Single-residue variants of a nanobody against a Pseudomonas IS110 family transposase

The target is an IS110 family transposase from Pseudomonas: MASFLGIDVSSLSFDAAVRPQGIKMHLSNDPTGFEALLESLRKLSIKRVLLEATGGYERDVMRFLQDAGYKVIRVNPRRARSFADSLGIKAKTDAIDAEVLAHYAEVIPDQPSLRISPERGSR

The starting nanobody, numbered sequentially along its chain, is: EVQLVESGGGLVQPGRSLTLSCAASGFTISDYLMGWYRQAPGKQRELVAAIGKRLIYYADSVKGRFTISRDNAKNSIYLQMNSLRPEDTALYYCAATIAARSERYWGQGTQVTVSS

In silico complex, binder last:
Amino acid sequence: MASFLGIDVSSLSFDAAVRPQGIKMHLSNDPTGFEALLESLRKLSIKRVLLEATGGYERDVMRFLQDAGYKVIRVNPRRARSFADSLGIKAKTDAIDAEVLAHYAEVIPDQPSLRISPERGSR
Amino acid sequence: EVQLVESGGGLVQPGRSLTLSCAASGFTISDYLMGWYRQAPGKQRELVAAIGKRLIYYADSVKGRFTISRDNAKNSIYLQMNSLRPEDTALYYCAATIAARSERYWGQGTQVTVSS
Repeated sequence: MASFLGIDVSSLSFDAAVRPQGIKMHLSNDPTGFEALLESLRKLSIKRVLLEATGGYERDVMRFLQDAGYKVIRVNPRRARSFADSLGIKAKTDAIDAEVLAHYAEVIPDQPSLRISPERGSR
Repeated sequence: EVQLVESGGGLVQPGRSLTLSCAASGFTISDYLMGWYRQAPGKQRELVAAIGKRLIYYADSVKGRFTISRDNAKNSIYLQMNSLRPEDTALYYCAATIAARSERYWGQGTQVTVSS
């Protein structure tokens, strides 16, 4: 069964959510937290990881997961909100959390037709 | 038939250095996230350092003192450990991470003891 990971990153920590299992985590934004994330993903078939650009705070976790072999997509905040709205996914505020990002990871087509940079943050 | 064989551990005095080696067989290390982990008696195994295609990662406790490196021709990774402290005493493991199977392969470990 394919699973989908969403990551909401801040300067010191990140939240992670896995669909459809409903797994949620809050981890440090450093190698210790990255390792705990990998351990929590054991025995899951993660098809895609999606995270929102946060001005560079997302770079290290993104690269760590790419090096571990995951398919990682980075989207800008405006696109994540627009996509969530178009699919009827509503946050109570403008903030997009990890669960919404995991849902976004689930519904994105397998094709590279979207303006999404899975590897780098250069616009 | 994946194998990871660690070597280079030993007994050393505080402030001294050691180099650990991990030789891999059955797979090509350049394709994977490779790492060094350690486990002290009565403690959980913790990440020390990792090396991937894009970045090198260190635990805060060893940053500036330890250096991970990779030699693709020898299919090996290394851990240069400088300024060793008694709290670095542990069994050190080499590991390979394979995301597609969410599996990790482990070596048997090499003991590092830092004591007066």

All structures and binding changes described here are computed predictions, not laboratory measurements.

Applied to the starting binder, which serves as the template, A99V is predicted to be detrimental to binding. In CDR3, Ala99 forms a backbone-to-backbone hydrogen bond with target Ala68 and rests against target Gly69 and Tyr70. The valine design cannot be placed reliably on the target. Its branched side chain may hinder the close approach of the two backbones.

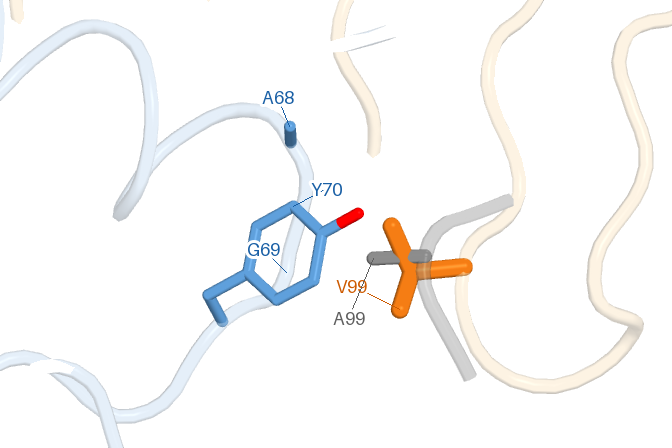
The A99V swap, with the old side chain in gray, the new one in orange, and target Ala68, Gly69 and Tyr70 in blue. Only one of the repeated predictions is pictured each time, with dashes for its possible hydrogen bonds; the discussion ignores those that don't recur across predictions.

If Y32R is made, the binder is expected to bind the target less well. Tyr32 in CDR1 only grazes target Asp67, and the arginine design has no dependable modelled complex. So marginal a contact does not explain the loss.

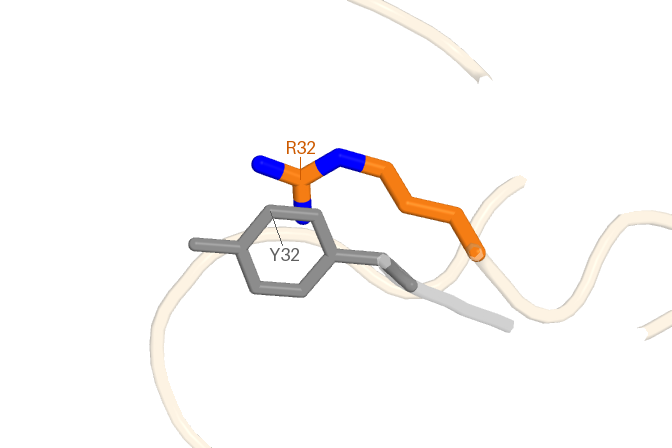
Close-up of the Y32R swap in the binder.

Incorporating G52P is predicted to reduce affinity sharply. Gly52 makes little contact with target Asp67, but it precedes CDR2 residues Lys53, Arg54 and Leu55, whose backbones all hydrogen-bond to that aspartate. With proline, the docking becomes uncertain, possibly because the rigid ring distorts this turn.

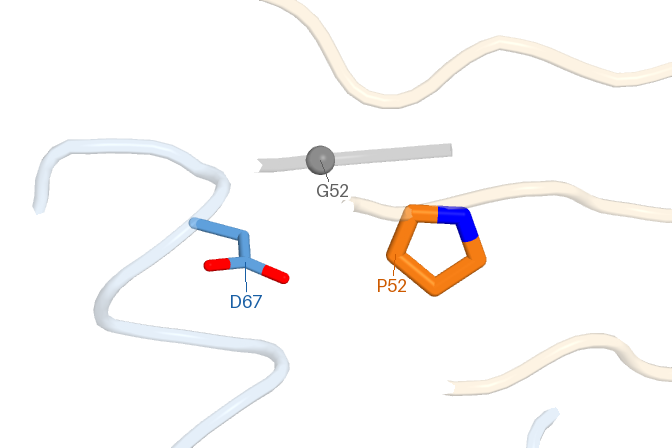
The G52P swap beside target Asp67.

The computed verdict on R104L is greatly reduced binding. Arg104 in CDR3 forms a salt bridge with target Glu35, on a helix. Leucine has no charge with which to keep that pairing, and the design finds no convincing position on the target, which suggests that the bridge is an important anchor.

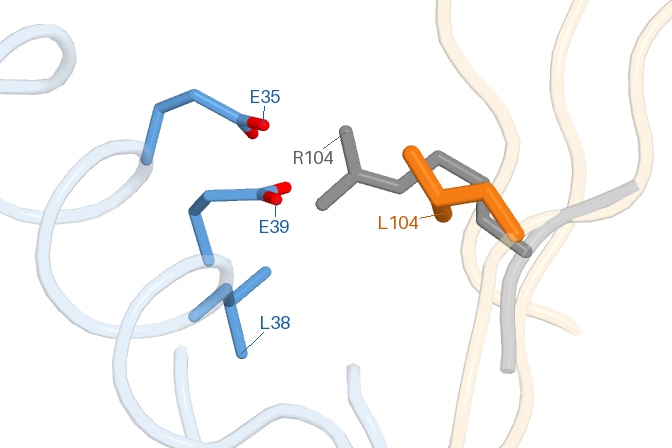
The R104L variant laid onto the template's pose, with target Glu35, Leu38 and Glu39.

Y57F leaves predicted binding essentially where it is. Tyr57 in CDR2 lies against target Pro31 and Phe64, and hydrogen-bonds to target Asp67 and the backbone of Arg63 and Phe64. Phenylalanine, lacking the hydroxyl, keeps only the Pro31 contact. Elsewhere, binder Arg104 gains contact with target Leu38, while binder Leu47 leaves Pro31. The hydroxyl's bonds appear dispensable, but without a gain the template keeps tyrosine.

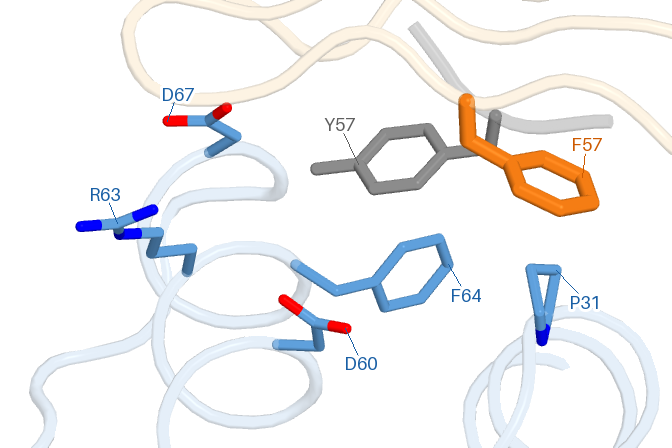
The Y57F swap with target Pro31, Arg63, Phe64 and Asp67.

Under S102N, the modelled interface becomes much stronger. Ser102 in CDR3 hydrogen-bonds to the backbone of target Leu44, whereas asparagine bonds to that of Lys43 in the same loop. Binder Ala99 trades target Gly69 for Leu38, and binder Ala100 gains contact with Gly69 and a backbone-to-backbone hydrogen bond with target Ala68. The longer amide side chain may let CDR3 settle more favorably. This design becomes the template.

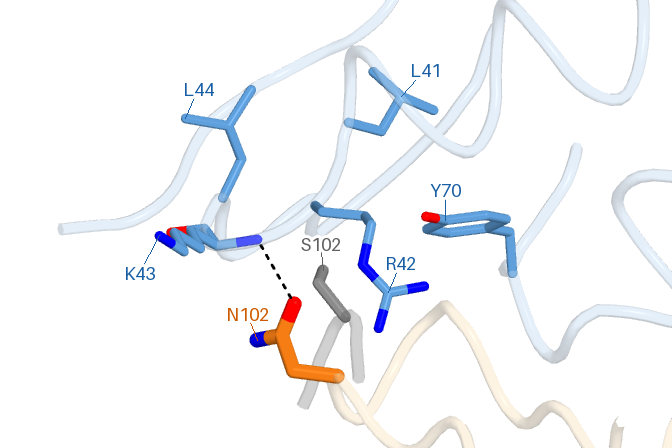
The S102N swap with target Arg42, Lys43, Leu44 and Tyr70.

In this new template, I29V is predicted to be highly detrimental to binding. Neither residue at this CDR1 position makes lasting contact with the target, yet the interface shifts. Binder Leu33 gains a backbone-to-backbone hydrogen bond with target Asp67, binder Thr97 meets target Leu38 and Ala68, and binder Ala99 and Ala100 lose their newly acquired contacts. This exchange does not clearly explain the drop, and isoleucine may instead be needed to support the loops from within.

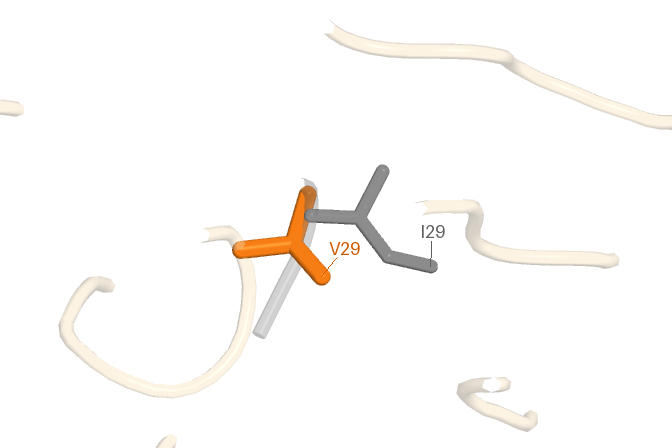
Close-up of the I29V swap in the binder.

With A99Y, the binder is expected to bind far worse. Ala99 now touches target Leu38 and Tyr70 and retains its backbone bond with Ala68. Tyrosine keeps all of these, adds packing against target Arg42 and Ala68, and hydrogen-bonds to target Glu39, which also gains a salt bridge with binder Arg104. The richer contacts do not account for the loss, although the result agrees with A99V in suggesting that a small side chain fits best here.

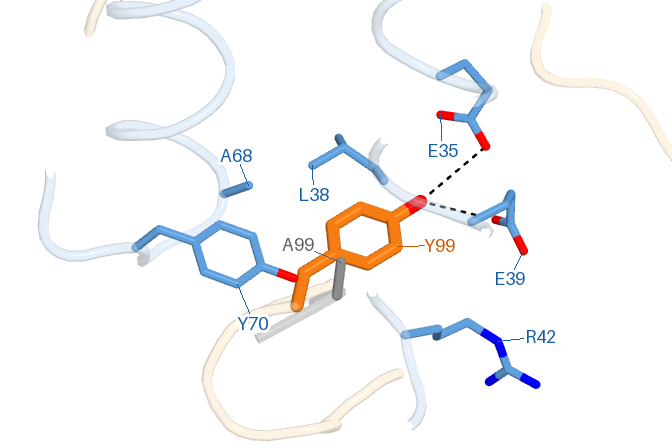
The A99Y swap with target Leu38, Glu39, Arg42, Ala68 and Tyr70.

Incorporating R104P lowers predicted affinity steeply. The template's Arg104 pairs with target Glu35, while the proline design yields no trustworthy binding geometry. Proline may also constrain the CDR3 backbone, but the similar result with leucine points to the missing salt bridge as the shared cause.

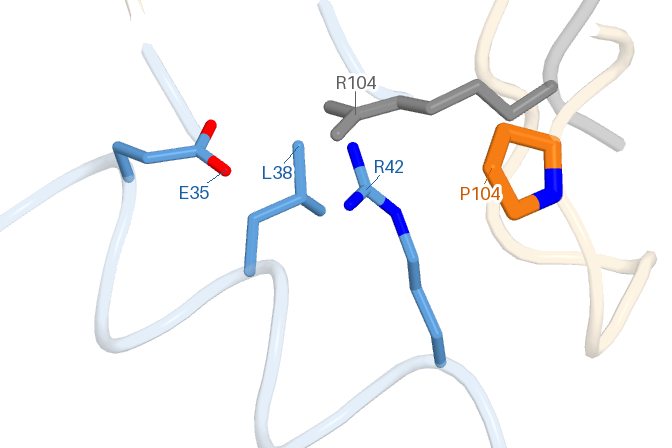
The R104P swap with target Glu35, Leu38 and Arg42.

The verdict on A100I is a large reduction in predicted binding. Like Ala100, isoleucine bonds through its backbone to target Ala68 and sits against target Gly69 and Tyr70. Only the contact between binder Ala99 and target Leu38 disappears, which offers little explanation for so large an effect.

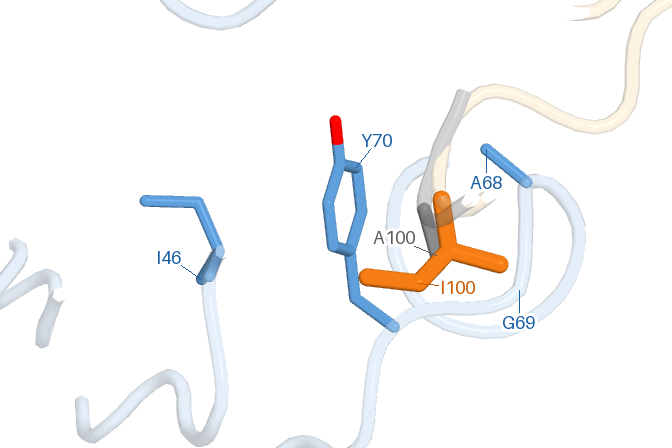
The A100I swap with target Ile46, Ala68, Gly69 and Tyr70.

G52N pushes predicted binding far downward. Where Gly52 just brushes target Asp67, asparagine leaves the binder without a well-defined placement. A flexible polar residue thus fares as poorly as proline, suggesting that the CDR2 turn needs either the small size or the backbone freedom of glycine.

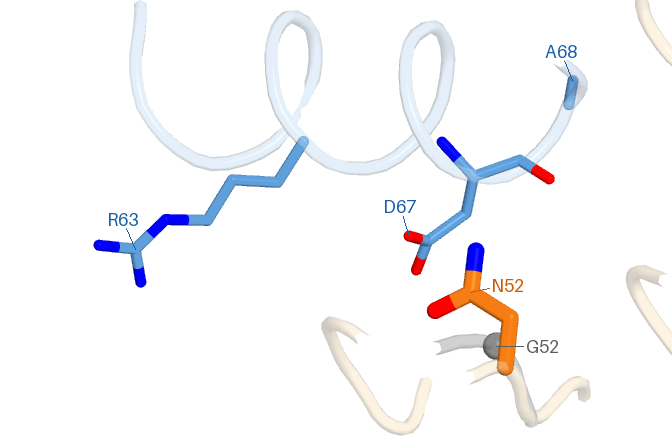
The G52N variant laid onto the template's pose, with target Arg63, Asp67 and Ala68.

Under N102R, the modelled interface becomes neither appreciably stronger nor weaker. Arginine preserves the hydrogen bond that Asn102 makes to the backbone of target Lys43 and also lies along that residue, while binder Ala99 loses touch with target Leu38. The position seems to accept hydrogen-bond donors of quite different lengths. The template retains asparagine.

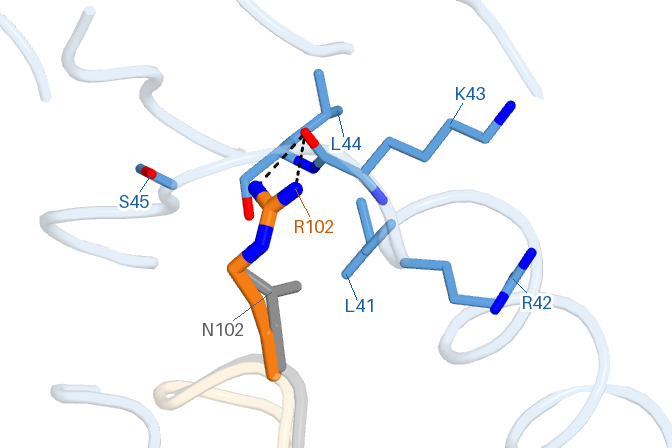
The N102R swap with target Arg42, Lys43, Leu44 and Ser45.

Applied to the template, G52H is predicted to be very harmful to binding. Glycine's faint contact with target Asp67 gives way to a complex that cannot be modelled with confidence. The imidazole ring may crowd the turn that holds Asp67, consistent with the earlier swaps here.

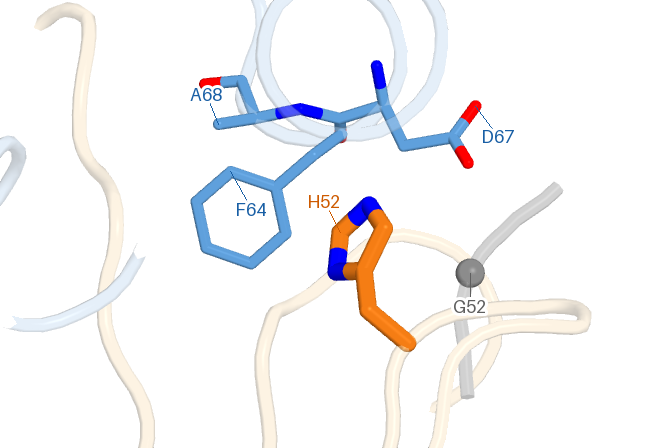
The G52H swap with target Phe64, Asp67 and Ala68.

If L33E is made, the binder is expected to bind much more weakly. Leu33 in CDR1 nestles against Phe64, Asp67 and Ala68 on a target helix, and no reliable arrangement emerges with glutamate. The swap probably both removes hydrophobic packing and places a negative charge beside that of Asp67.

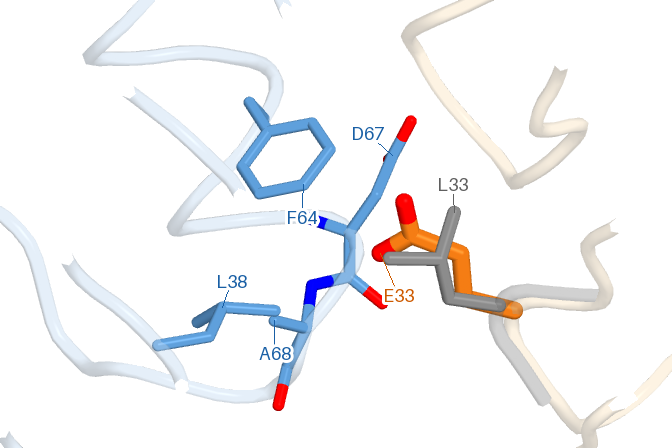
The L33E variant laid onto the template's pose, with target Leu38, Phe64, Asp67 and Ala68.

Incorporating A100N is predicted to cut affinity substantially. Asparagine stays against target Gly69 and hydrogen-bonds to its backbone, but gives up alanine's backbone bond with target Ala68 and its contact with Tyr70. Binder Ala99 again loses target Leu38. Since isoleucine keeps the local contacts and also does badly, added bulk is the likelier common cause.

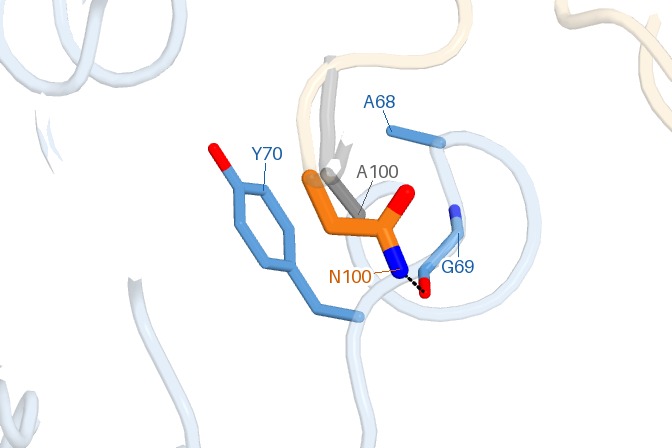
The A100N swap with target Ala68, Gly69 and Tyr70.

For G52L, the computed verdict is severely reduced binding. Gly52 sits at the edge of contact with target Asp67, and the leucine design has no credible docked position. Rigid, polar, aromatic and aliphatic replacements all behave alike, which implies that this site has little tolerance for a side chain.

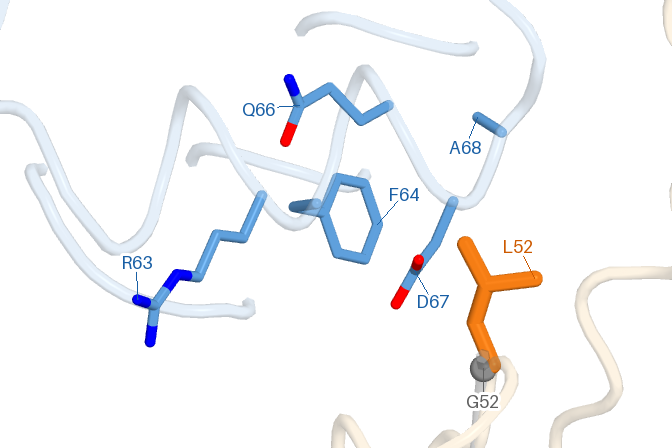
The G52L variant laid onto the template's pose, with target Arg63, Phe64, Gln66, Asp67 and Ala68.

I98A pushes predicted binding upward. At this CDR3 position, both isoleucine and alanine only skim target Ala68. Binder Ala99 moves its packing from target Leu38 to Ala68, and binder Ala100 loses its backbone bond with Ala68 and its contact with Gly69. These changes do not readily explain the gain, though a smaller residue may relieve strain in the loop. The same contacts vanish under I29V with the opposite outcome, so they are unlikely to be decisive. This design becomes the template.

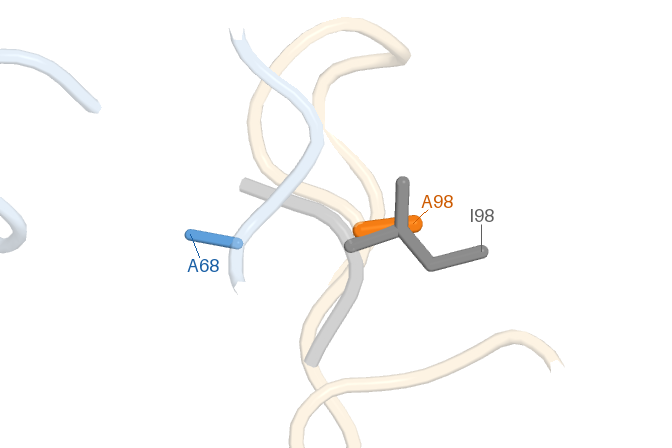
The I98A swap beside target Ala68.

Under N102E, the modelled interface becomes much weaker. In the current template, Asn102 only lightly touches target Arg42, Lys43 and Leu44, and glutamate is similarly loose against Leu44 and Ser45. Binder Ala100 regains target Gly69, while binder Leu55 loses target Arg59. Unlike serine, asparagine and arginine, glutamate cannot donate a side-chain hydrogen bond and may be unwelcome near backbone carbonyls, but these faint contacts leave the cause uncertain.

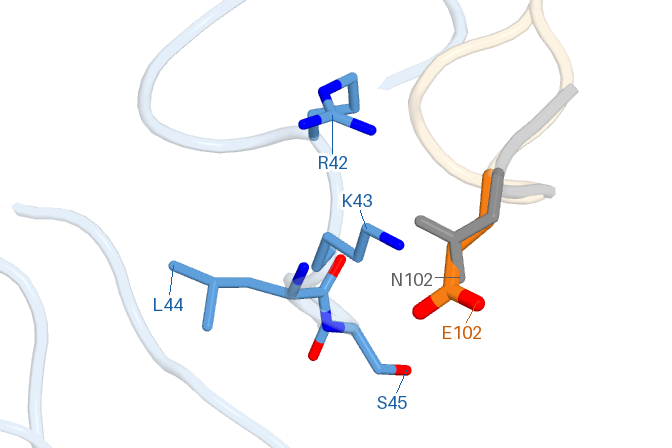
The N102E swap with target Arg42, Lys43, Leu44 and Ser45.

The best design of the series is I98A+S102N, which has a confidently modelled interface and is predicted to bind far better than the starting nanobody: EVQLVESGGGLVQPGRSLTLSCAASGFTISDYLMGWYRQAPGKQRELVAAIGKRLIYYADSVKGRFTISRDNAKNSIYLQMNSLRPEDTALYYCAATAAARNERYWGQGTQVTVSS

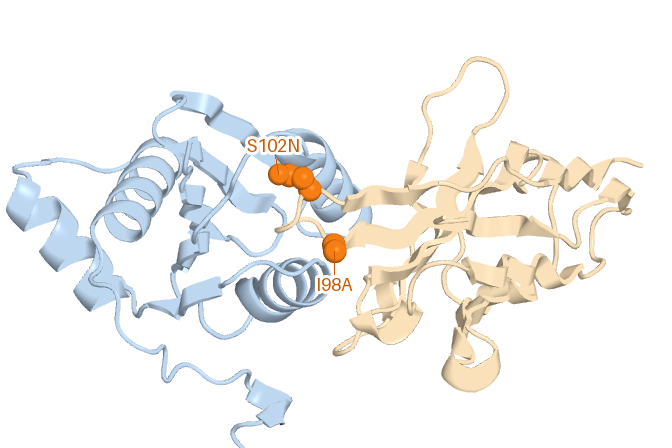
The whole I98A+S102N complex, with the target in pale blue, the binder in pale orange and the swapped side chains as orange spheres.

The predictions favor a binder that engages two acidic residues on the target's helices, Asp67 and Glu35. Target Asp67 is held by the backbone of binder residues 53 to 55 and a salt bridge from Arg54, with glycine preferred at binder position 52 over every replacement tried. Alongside it, hydrophobic binder Leu33 covers target Phe64 and Ala68, and either tyrosine or phenylalanine serves at binder position 57 against target Pro31. Target Glu35 pairs with the positive charge of binder Arg104 and also contacts framework Tyr37 and Leu47, which are not varied here.

In CDR3, the predictions favor alanines at positions 98 to 100, next to target Ala68 to Tyr70, and a hydrogen-bond donor longer than serine, either asparagine or arginine, at position 102. They also favor keeping binder Ile29 and Tyr32, despite little or no direct contact. They disfavor a side chain at binder position 52, glutamate at 33 or 102, loss of the arginine at 104, and larger residues at 99 or 100, even where the extra bulk adds contacts.